The target was pimeloyl-ACP methyl ester carboxylesterase.

Target sequence: MYTIYSGSSGIHHQPKYKQQQSQQQHQASPVQPLTFVLVHGSWADASFWNPVAAELRAKGHVVYIPEYPGHGGDLNTNVTHGMISKAVADYMTANNLQDIILVGHSFGGSVIQKAAEQVPDRIKRLVFMNAFVLADGQSVADQFPPPMLQAFEQLRKASKDDTIMLPFPVFRETFVNVADLALAKQLYSEARPEPAKPAFERLDLKQFYKLSTPRSYLYLTEDNVLPQGEGYGWHPHMSSRLGLFRLIKSPGDHMTYFRSKPALLAQRLYEAARD

Starting binder sequence: MKFEKVKEAIKKFIEERDFKNPLSPFFYINFDRFLDRLEDLEGSDPSKLIEMLKRKLEILEEVEESSDKMLTEKHIKLYEKIIEAIKEELEELE

Here is the predicted structure of the unmutated complex.
């Protein structure tokens, strides 16, 4: 884990310069203004970020929350990973965004891997927040143990529209395990059946792994979505695929703090994103 | 705090695989993660431990109320033993 603010030392014999630098640092501990693009994961839509985006904007950041095919107001569940990642890349181009902190949550990790291949020159840093980091040739589904994968396949087959939805008790303990019951019910009511196809597509990521884009992993340690250990889990298993990265750890589960502690998440995202 | 009754009850639930319910792998992983956190908190912070046990008990009781859709009769009984063990440990801590 590396801190980027280490460059203020080593200058001697120039008190006036040090005083000006000290006043800037003291004056603001100022938040370095950043441009965020926040990419949601499965069972969510762009509005899932709203409380976190508000907290980041209140700190002076510019924040974009793109929606992508098969989500939000788009009822078409016959969508591909390529359609999703292209939509996110096109969003950044259409809005003429530069120096982007591109953040992926959960499934959104795979999306930002493919989007970064398409618009690498626009991206300052990739931030993965309890997010998939796929190896070349893998799918999101490949990251689950076979019994869990079988469960997802059965839910998929039982749907009429090729989607996956978890029953509340499973969602409650797996995704929102730190929430009380009222908040867990609220978060579940905001969830939507997820188009299944993108999670089962194996991706060509050779170009992603040639990129030198700086990268961070924000790991919320109470997350239950994946088993931990021996070839599974967010960190260190998937995060190690990033090579050199900044690690930020936080309390919290997969989804609860998006509603109950958005200021904490905004602060952790800044810590992951800043120089 | 050793939580031997809780650990043993969970171990039995995990060892008695429920192949009839395709969603059972989620319960096994959630219990495995719970045991890891329980061991991490043993002997260090009683208030966090009590909060974690109370939250787990709440969740288990919610799941038990819906168990006829998700668990076999055998696993419902094993689940009830986990609930009972957690209640006993909470009484000793409180």
């Amino acid at each position: 884990m590396y801190t980027i603010y280490s460059g203020s030392s080593g200058i001697h014999h120039q008190p006036k310069y040090k005083q000006q630098q000290s006043q800037q640092q003291h004056q603001a501990s100022p938040v370095q203004p950043l441009t965020f693009v926040l990419v949601h994961g499965s069972w969510a839509d762009a509005s899932f970020w709203n409380p976190v985006a508000a907290e980041l904007r209140a700190k002076g950041h510019v924040v974009y929350i793109p929606e992508y095919p098969g989500h939000g107001g788009d009822l078409n569940t016959n969508v591909t990973h390529g359609m999703i990642s292209k939509a996110v890349a096109d969003y950044m181009t259409a809005n003429n965004l530069q120096d982007i902190i591109l953040v992926g949550h959960s499934f959104g990790g795979s999306v930002i891997q493919k989007a970064a291949e398409q618009v690498p020159d626009r991206i300052k840093r990739l931030v993965f927040m309890n997010a998939f980091v796929l190896a070349d040739g893998q799918s999101v589904a490949d990251q689950f143990p076979p019994p869990m994968l079988q469960a997802f396949e059965q839910l998929r087959k039982a749907s009429k529209d090729d989607t996956i939805m978890l029953p509340f008790p499973v969602f409650r303990e797996t995704f929102v395990n730190v929430a009380d019951l009222a908040l867990a019910k609220q978060l579940y009511s905001e969830a939507r059946p997820e188009p299944a196809k993108p999670a089962f597509e194996r991706l060509d990521l050779k170009q992603f792994y040639k990129l030198s884009t700086p990268r961070s992993y924000l790991y919320l340690t109470e997350d239950n979505v994946l088993p931990q250990g021996e070839g599974y889990g967010w960190h260190p298993h998937m995060s190690s695929r990033l090579g050199l990265f900044r690690l930020i750890k936080s309390p919290g589960d997969h989804m609860t703090y998006f509603r109950s502690k958005p200021a904490l998440l905004a602060q952790r995202l800044y810590e992951a994103a800043r120089d | 705090m050793k939580f031997e009754k809780v650990k043993e009850a969970i171990k039995k639930f995990i060892e008695e695989r429920d192949f009839k319910n395709p969603l059972s792998p989620f319960f096994y992983i959630n219990f495995d993660r719970f045991l890891d956190r329980l061991e991490d908190l043993e002997g260090s912070d009683p208030s966090k431990l009590i909060e974690m046990l109370k939250r787990k008990l709440e969740i288990l009781e919610e799941v038990e109320e819906s168990s006829d859709k998700m668990l076999t009769e055998k696993h419902i009984k094993l689940y009830e033993k986990i609930i009972e063990a957690i209640k006993e440990e909470l009484e000793e801590l409180e």

All structures and binding outcomes described here were computed, and none was measured.

## Step 1: M70F

With M70F, predicted binding stayed about level with the starting design, which served as the reference. M70, in the binder's third helix, only grazed target P169 and V170, whereas phenylalanine rested against target P167 and P169. Aromatic rings pair well with prolines, but this added contact brought no clear benefit, and the edit was dropped.

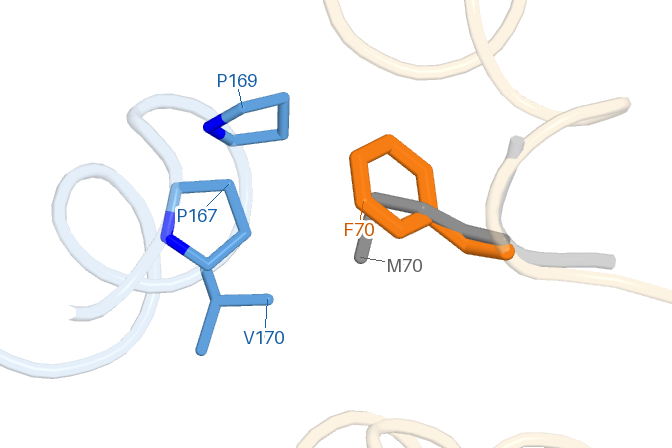
M70F near target P167, P169 and V170, with the old side chain in gray, the new one in orange and target residues in blue. These views use one predicted model apiece and draw its polar contacts as dashes; a bond that most other predictions lack is treated as absent in the text.

## Step 2: P25E

In the modelled complex, the P25E variant bound about as favorably as the reference. P25, in the binder's second helix, lay against target P147 and M148, and glutamate kept only P147. Nearby, binder P22 traded target Q154 for Q150 and A151, L23 left target P167 and V170, and F27 reached target P169. These exchanges may have roughly cancelled, and the reference stood.

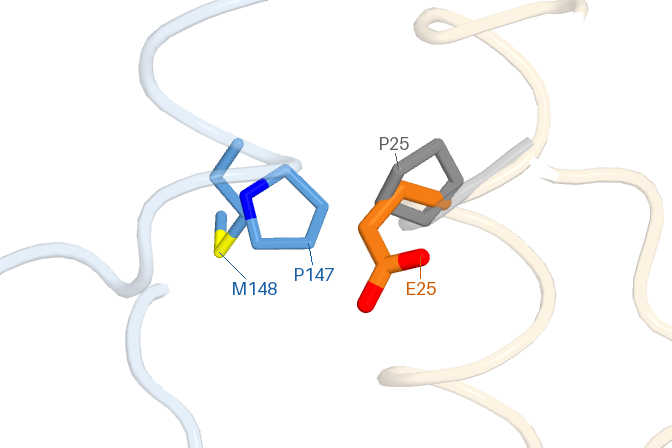
P25E beside target P147 and M148.

## Step 3: R33E

R33E was predicted to weaken binding greatly. From the second helix, R33 had hydrogen-bonded to the backbone of target T221 and D223 and leaned on Q228. The variant could not be placed reliably on the target, so its contacts were unknown. Glutamate cannot donate hydrogen bonds to backbone carbonyls as arginine does, and it was probably also repelled by target E222 and D223. R33 stayed.

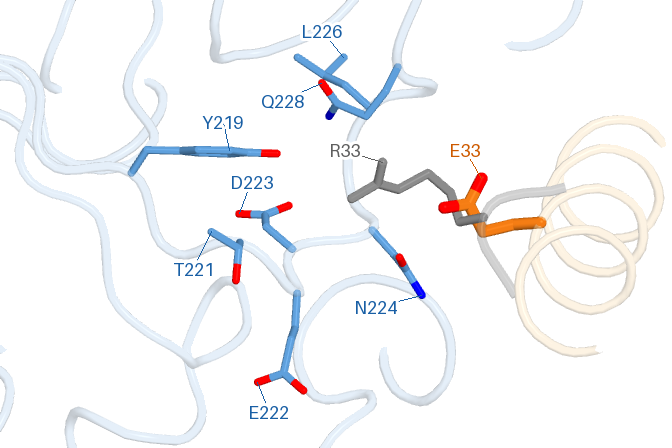
R33E with target Y219, T221, E222, D223, N224, L226 and Q228.

## Step 4: P25M

P25M made predicted binding no different to speak of. Methionine preserved the proline's contacts with target P147 and M148 and extended to P145. Binder F19 and P22 also gained contacts, while L23 lost target P167 and V170, and F26 lost target L166. Extra nonpolar surface at position 25 apparently offered little, and the edit was not kept.

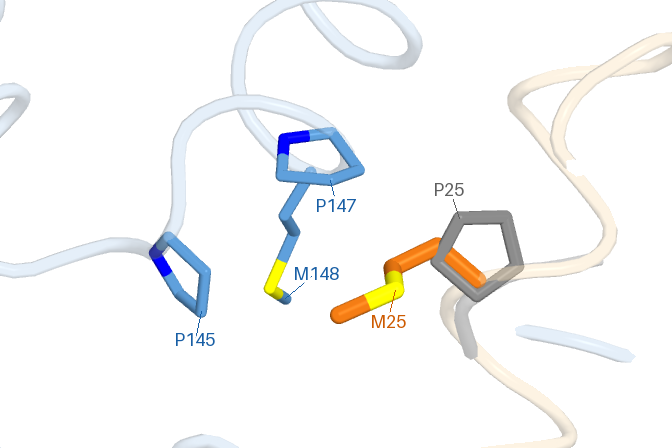
P25M alongside target P145, P147 and M148.

## Step 5: I59R

I59R amounted to a large loss for predicted binding. I59, in the third helix, nestled against target R172, E173 and N177. Arginine hydrogen-bonded to the N177 backbone, but it gave up E173 and put a positive charge beside R172. Binder N30 also exchanged its hydrogen bond to target T174 for one to the E173 backbone. Charge repulsion and the loss of a compact nonpolar fit likely outweighed the gains, so I59 remained.

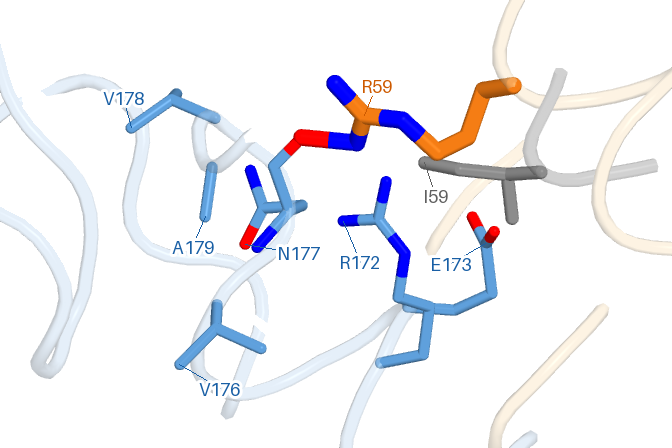
I59R among target R172, E173, V176, N177, V178 and A179.

## Step 6: F26M

Given F26M, computed binding fell sharply. The ring of F26, on the second helix, filled a hydrophobic patch formed by target M148, F152, L166 and V170. Methionine reached only M148 and V170. Binder L23 also lost target L155, and R37 lost its hydrogen bond to the target's D223 backbone. A slim, flexible chain seemed unable to replace the broad ring, and the edit was discarded.

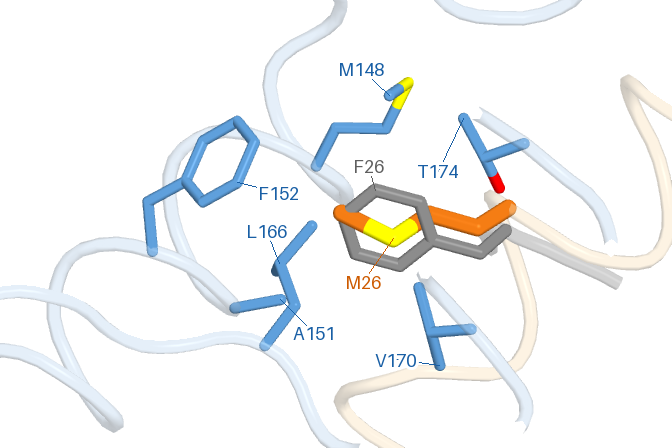
F26M with target M148, A151, F152, L166, V170 and T174.

## Step 7: P22R

In the models, the P22R variant bound far less favorably than the reference. P22, early in the second helix, had touched target Q154, and the variant yielded no trustworthy binding arrangement. That modest contact did not explain so large a loss. Proline may have helped shape the start of the helix, or arginine may have been too bulky there. P22 was retained.

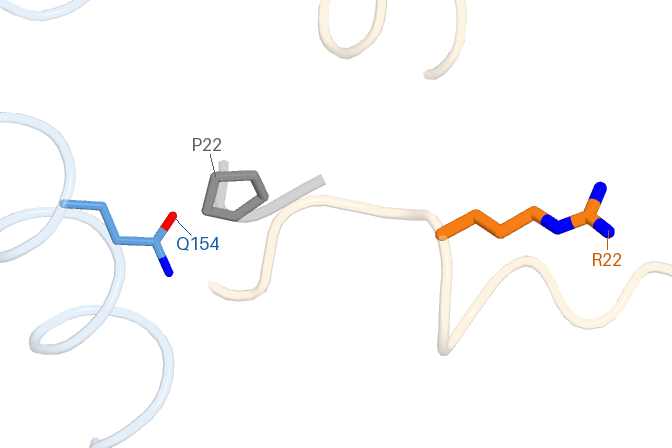
P22R near target Q154, with the variant laid onto the earlier design's pose.

## Step 8: K56L

K56L weakened predicted binding severely. K56, in the third helix, had formed a salt bridge with target E173, and with leucine the binder's position on the target became uncertain. Leucine cannot pair with a carboxylate, so the missing charge partner was the likely cause. The reference was unchanged.

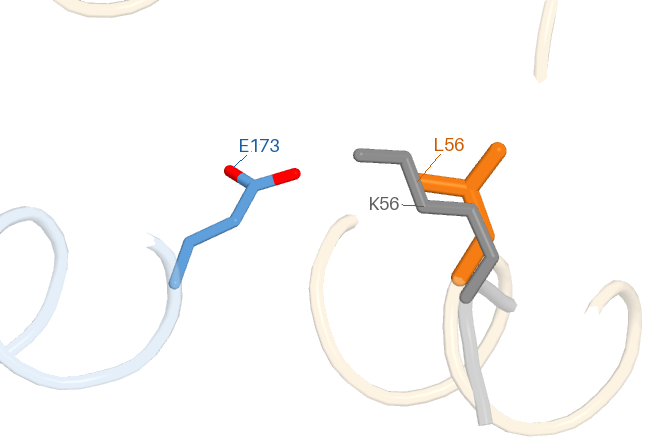
K56L beside target E173, with the variant laid onto the earlier design's pose.

## Step 9: R37K

R37K made computed binding weaker. R37, on the second helix, lay along target E222 and hydrogen-bonded to N224 and to the backbone of E222 and D223. Lysine held no lasting contact with the target, and binder R55 lost touch with target D180. Because the charge was conserved, this loop appeared to need arginine's reach and its spread of hydrogen-bond donors. R37 stayed.

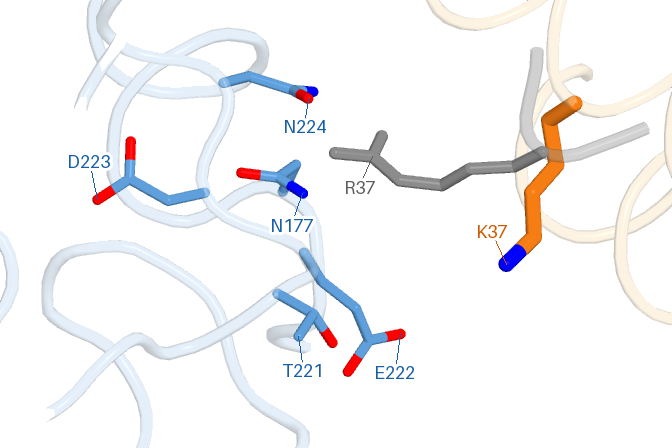
R37K with target N177, T221, E222, D223 and N224.

## Step 10: P25N

P25N was a gain for predicted binding. Asparagine gave up the proline's contact with target M148 but stayed against P147, hydrogen-bonding to its backbone and to target Q150. Binder P22, L23 and F26 picked up target Q150, Q154 and A151, respectively, while L23 lost target P167 and V170, and F26 lost target L166.

Glutamate and methionine had also removed the proline without benefit, so the gain probably came from the short amide's hydrogen bonds. The P25N design became the reference.

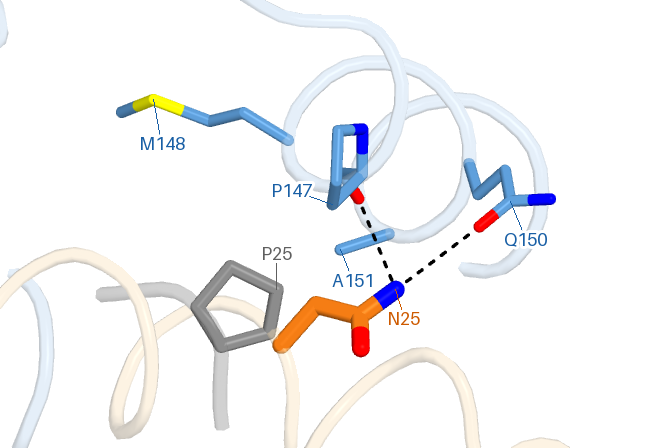
P25N beside target P147, M148, Q150 and A151.

## Step 11: L60F

With L60F added, modelled binding dropped steeply. L60, in the third helix, only brushed target E173, and phenylalanine made no persistent target contact. Binder N25 lost its hydrogen bond to target Q150, I59 left target N177, and target F168 met binder E62 instead of V63. The larger ring may have disturbed the binder's own packing and shifted the interface indirectly. The edit was set aside.

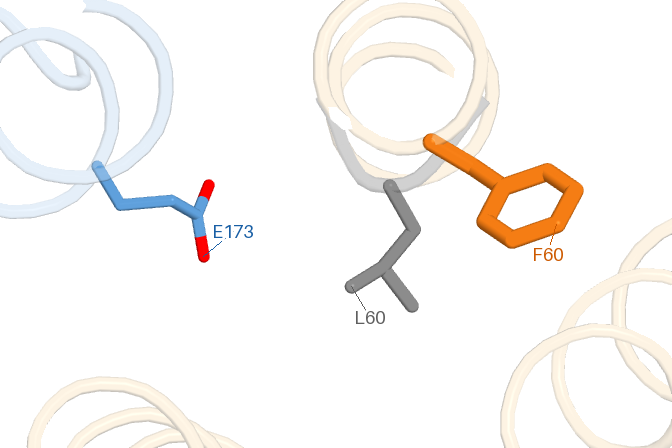
L60F near target E173.

## Step 12: E62D

In the computed complex, the E62D variant bound more favorably than the reference. At this third-helix position, aspartate kept both the salt bridge to target R172 and the contact with target L181, and binder N30 gained contact with target E173. The shorter side chain may have held the same charge pair with less flexibility, although the contacts alone did not settle the reason. P25N/E62D became the reference.

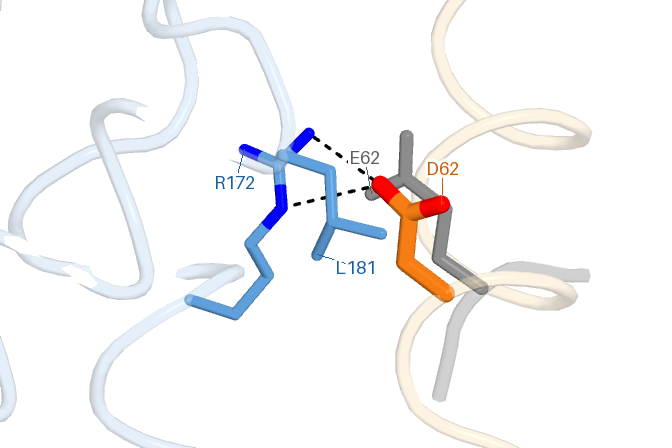
E62D with target R172 and L181.

## Step 13: Y79H

Y79H was predicted to weaken binding substantially. Neither tyrosine nor histidine at this fourth-helix position stayed in contact with the target. Even so, binder P22 moved from target Q150 to A151, L23 traded target Q154 and L155 for P167, and F27 reached target P169. Direct contacts offered no explanation, but tyrosine may have supported the fold that positioned the second helix. Y79 was kept.

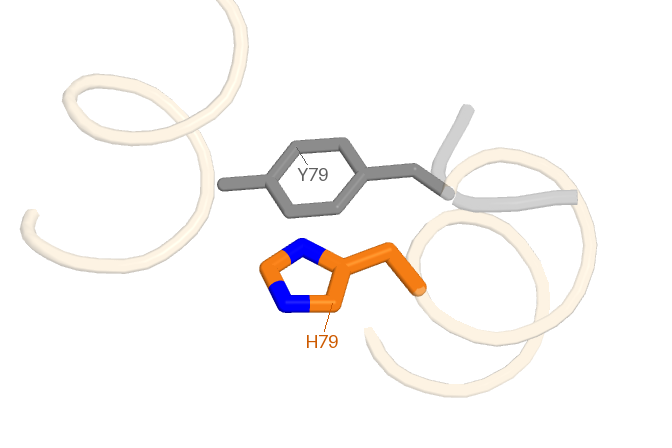
Y79H, with no target residue close enough to be drawn.

## Step 14: F26V

F26V made predicted binding much weaker. In the reference, F26 touched target A151, F152, L155 and V170, of which valine kept only V170. As with methionine, hydrophobic character alone did not suffice, which suggested that the patch needed the ring's size and shape. The edit was not carried forward.

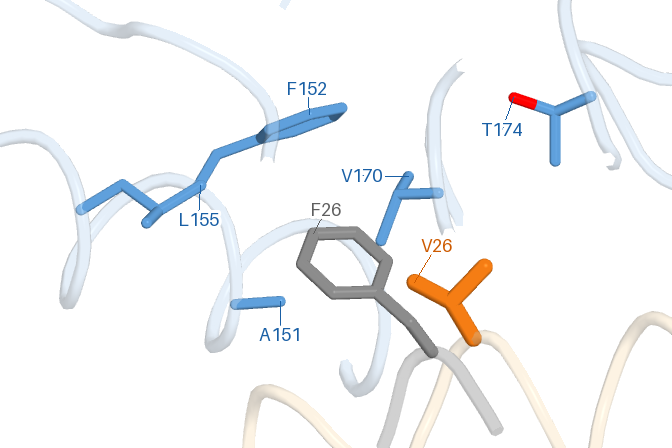
F26V with target A151, F152, L155, V170 and T174.

## The resulting design

The best design was P25N/E62D. It was predicted to bind far better than the starting design, and its interface was modelled with confidence.

Final binder sequence: MKFEKVKEAIKKFIEERDFKNPLSNFFYINFDRFLDRLEDLEGSDPSKLIEMLKRKLEILEDVEESSDKMLTEKHIKLYEKIIEAIKEELEELE

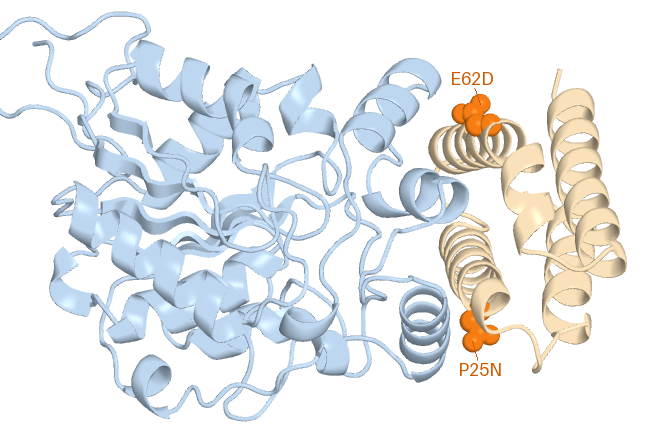
The whole final complex, with the target in pale blue, the binder in pale orange and the side chains that differ from the start as orange spheres.

## What the target wanted

Along the binder's second helix, the predictions favored a broad aromatic ring at position 26, against target A151, F152, L155 and V170, over methionine or valine. They also favored asparagine at 25, hydrogen-bonding to target P147 and Q150, and proline over arginine at 22. Arginine was preferred at both 33 and 37, which in the final design hydrogen-bonded to target N224.

Along the third helix, they favored matching the target's adjacent charges: lysine at 56 for target E173 and a short aspartate at 62 for target R172, with nonpolar isoleucine at 59 between them.

The predictions argued against an acid at 33, lysine at 37, leucine at 56 and a positive charge at 59. They also favored preserving binder L60 and Y79, despite their having little or no target contact. Added nonpolar contact at 25 or 70 was tolerated but brought no computed gain.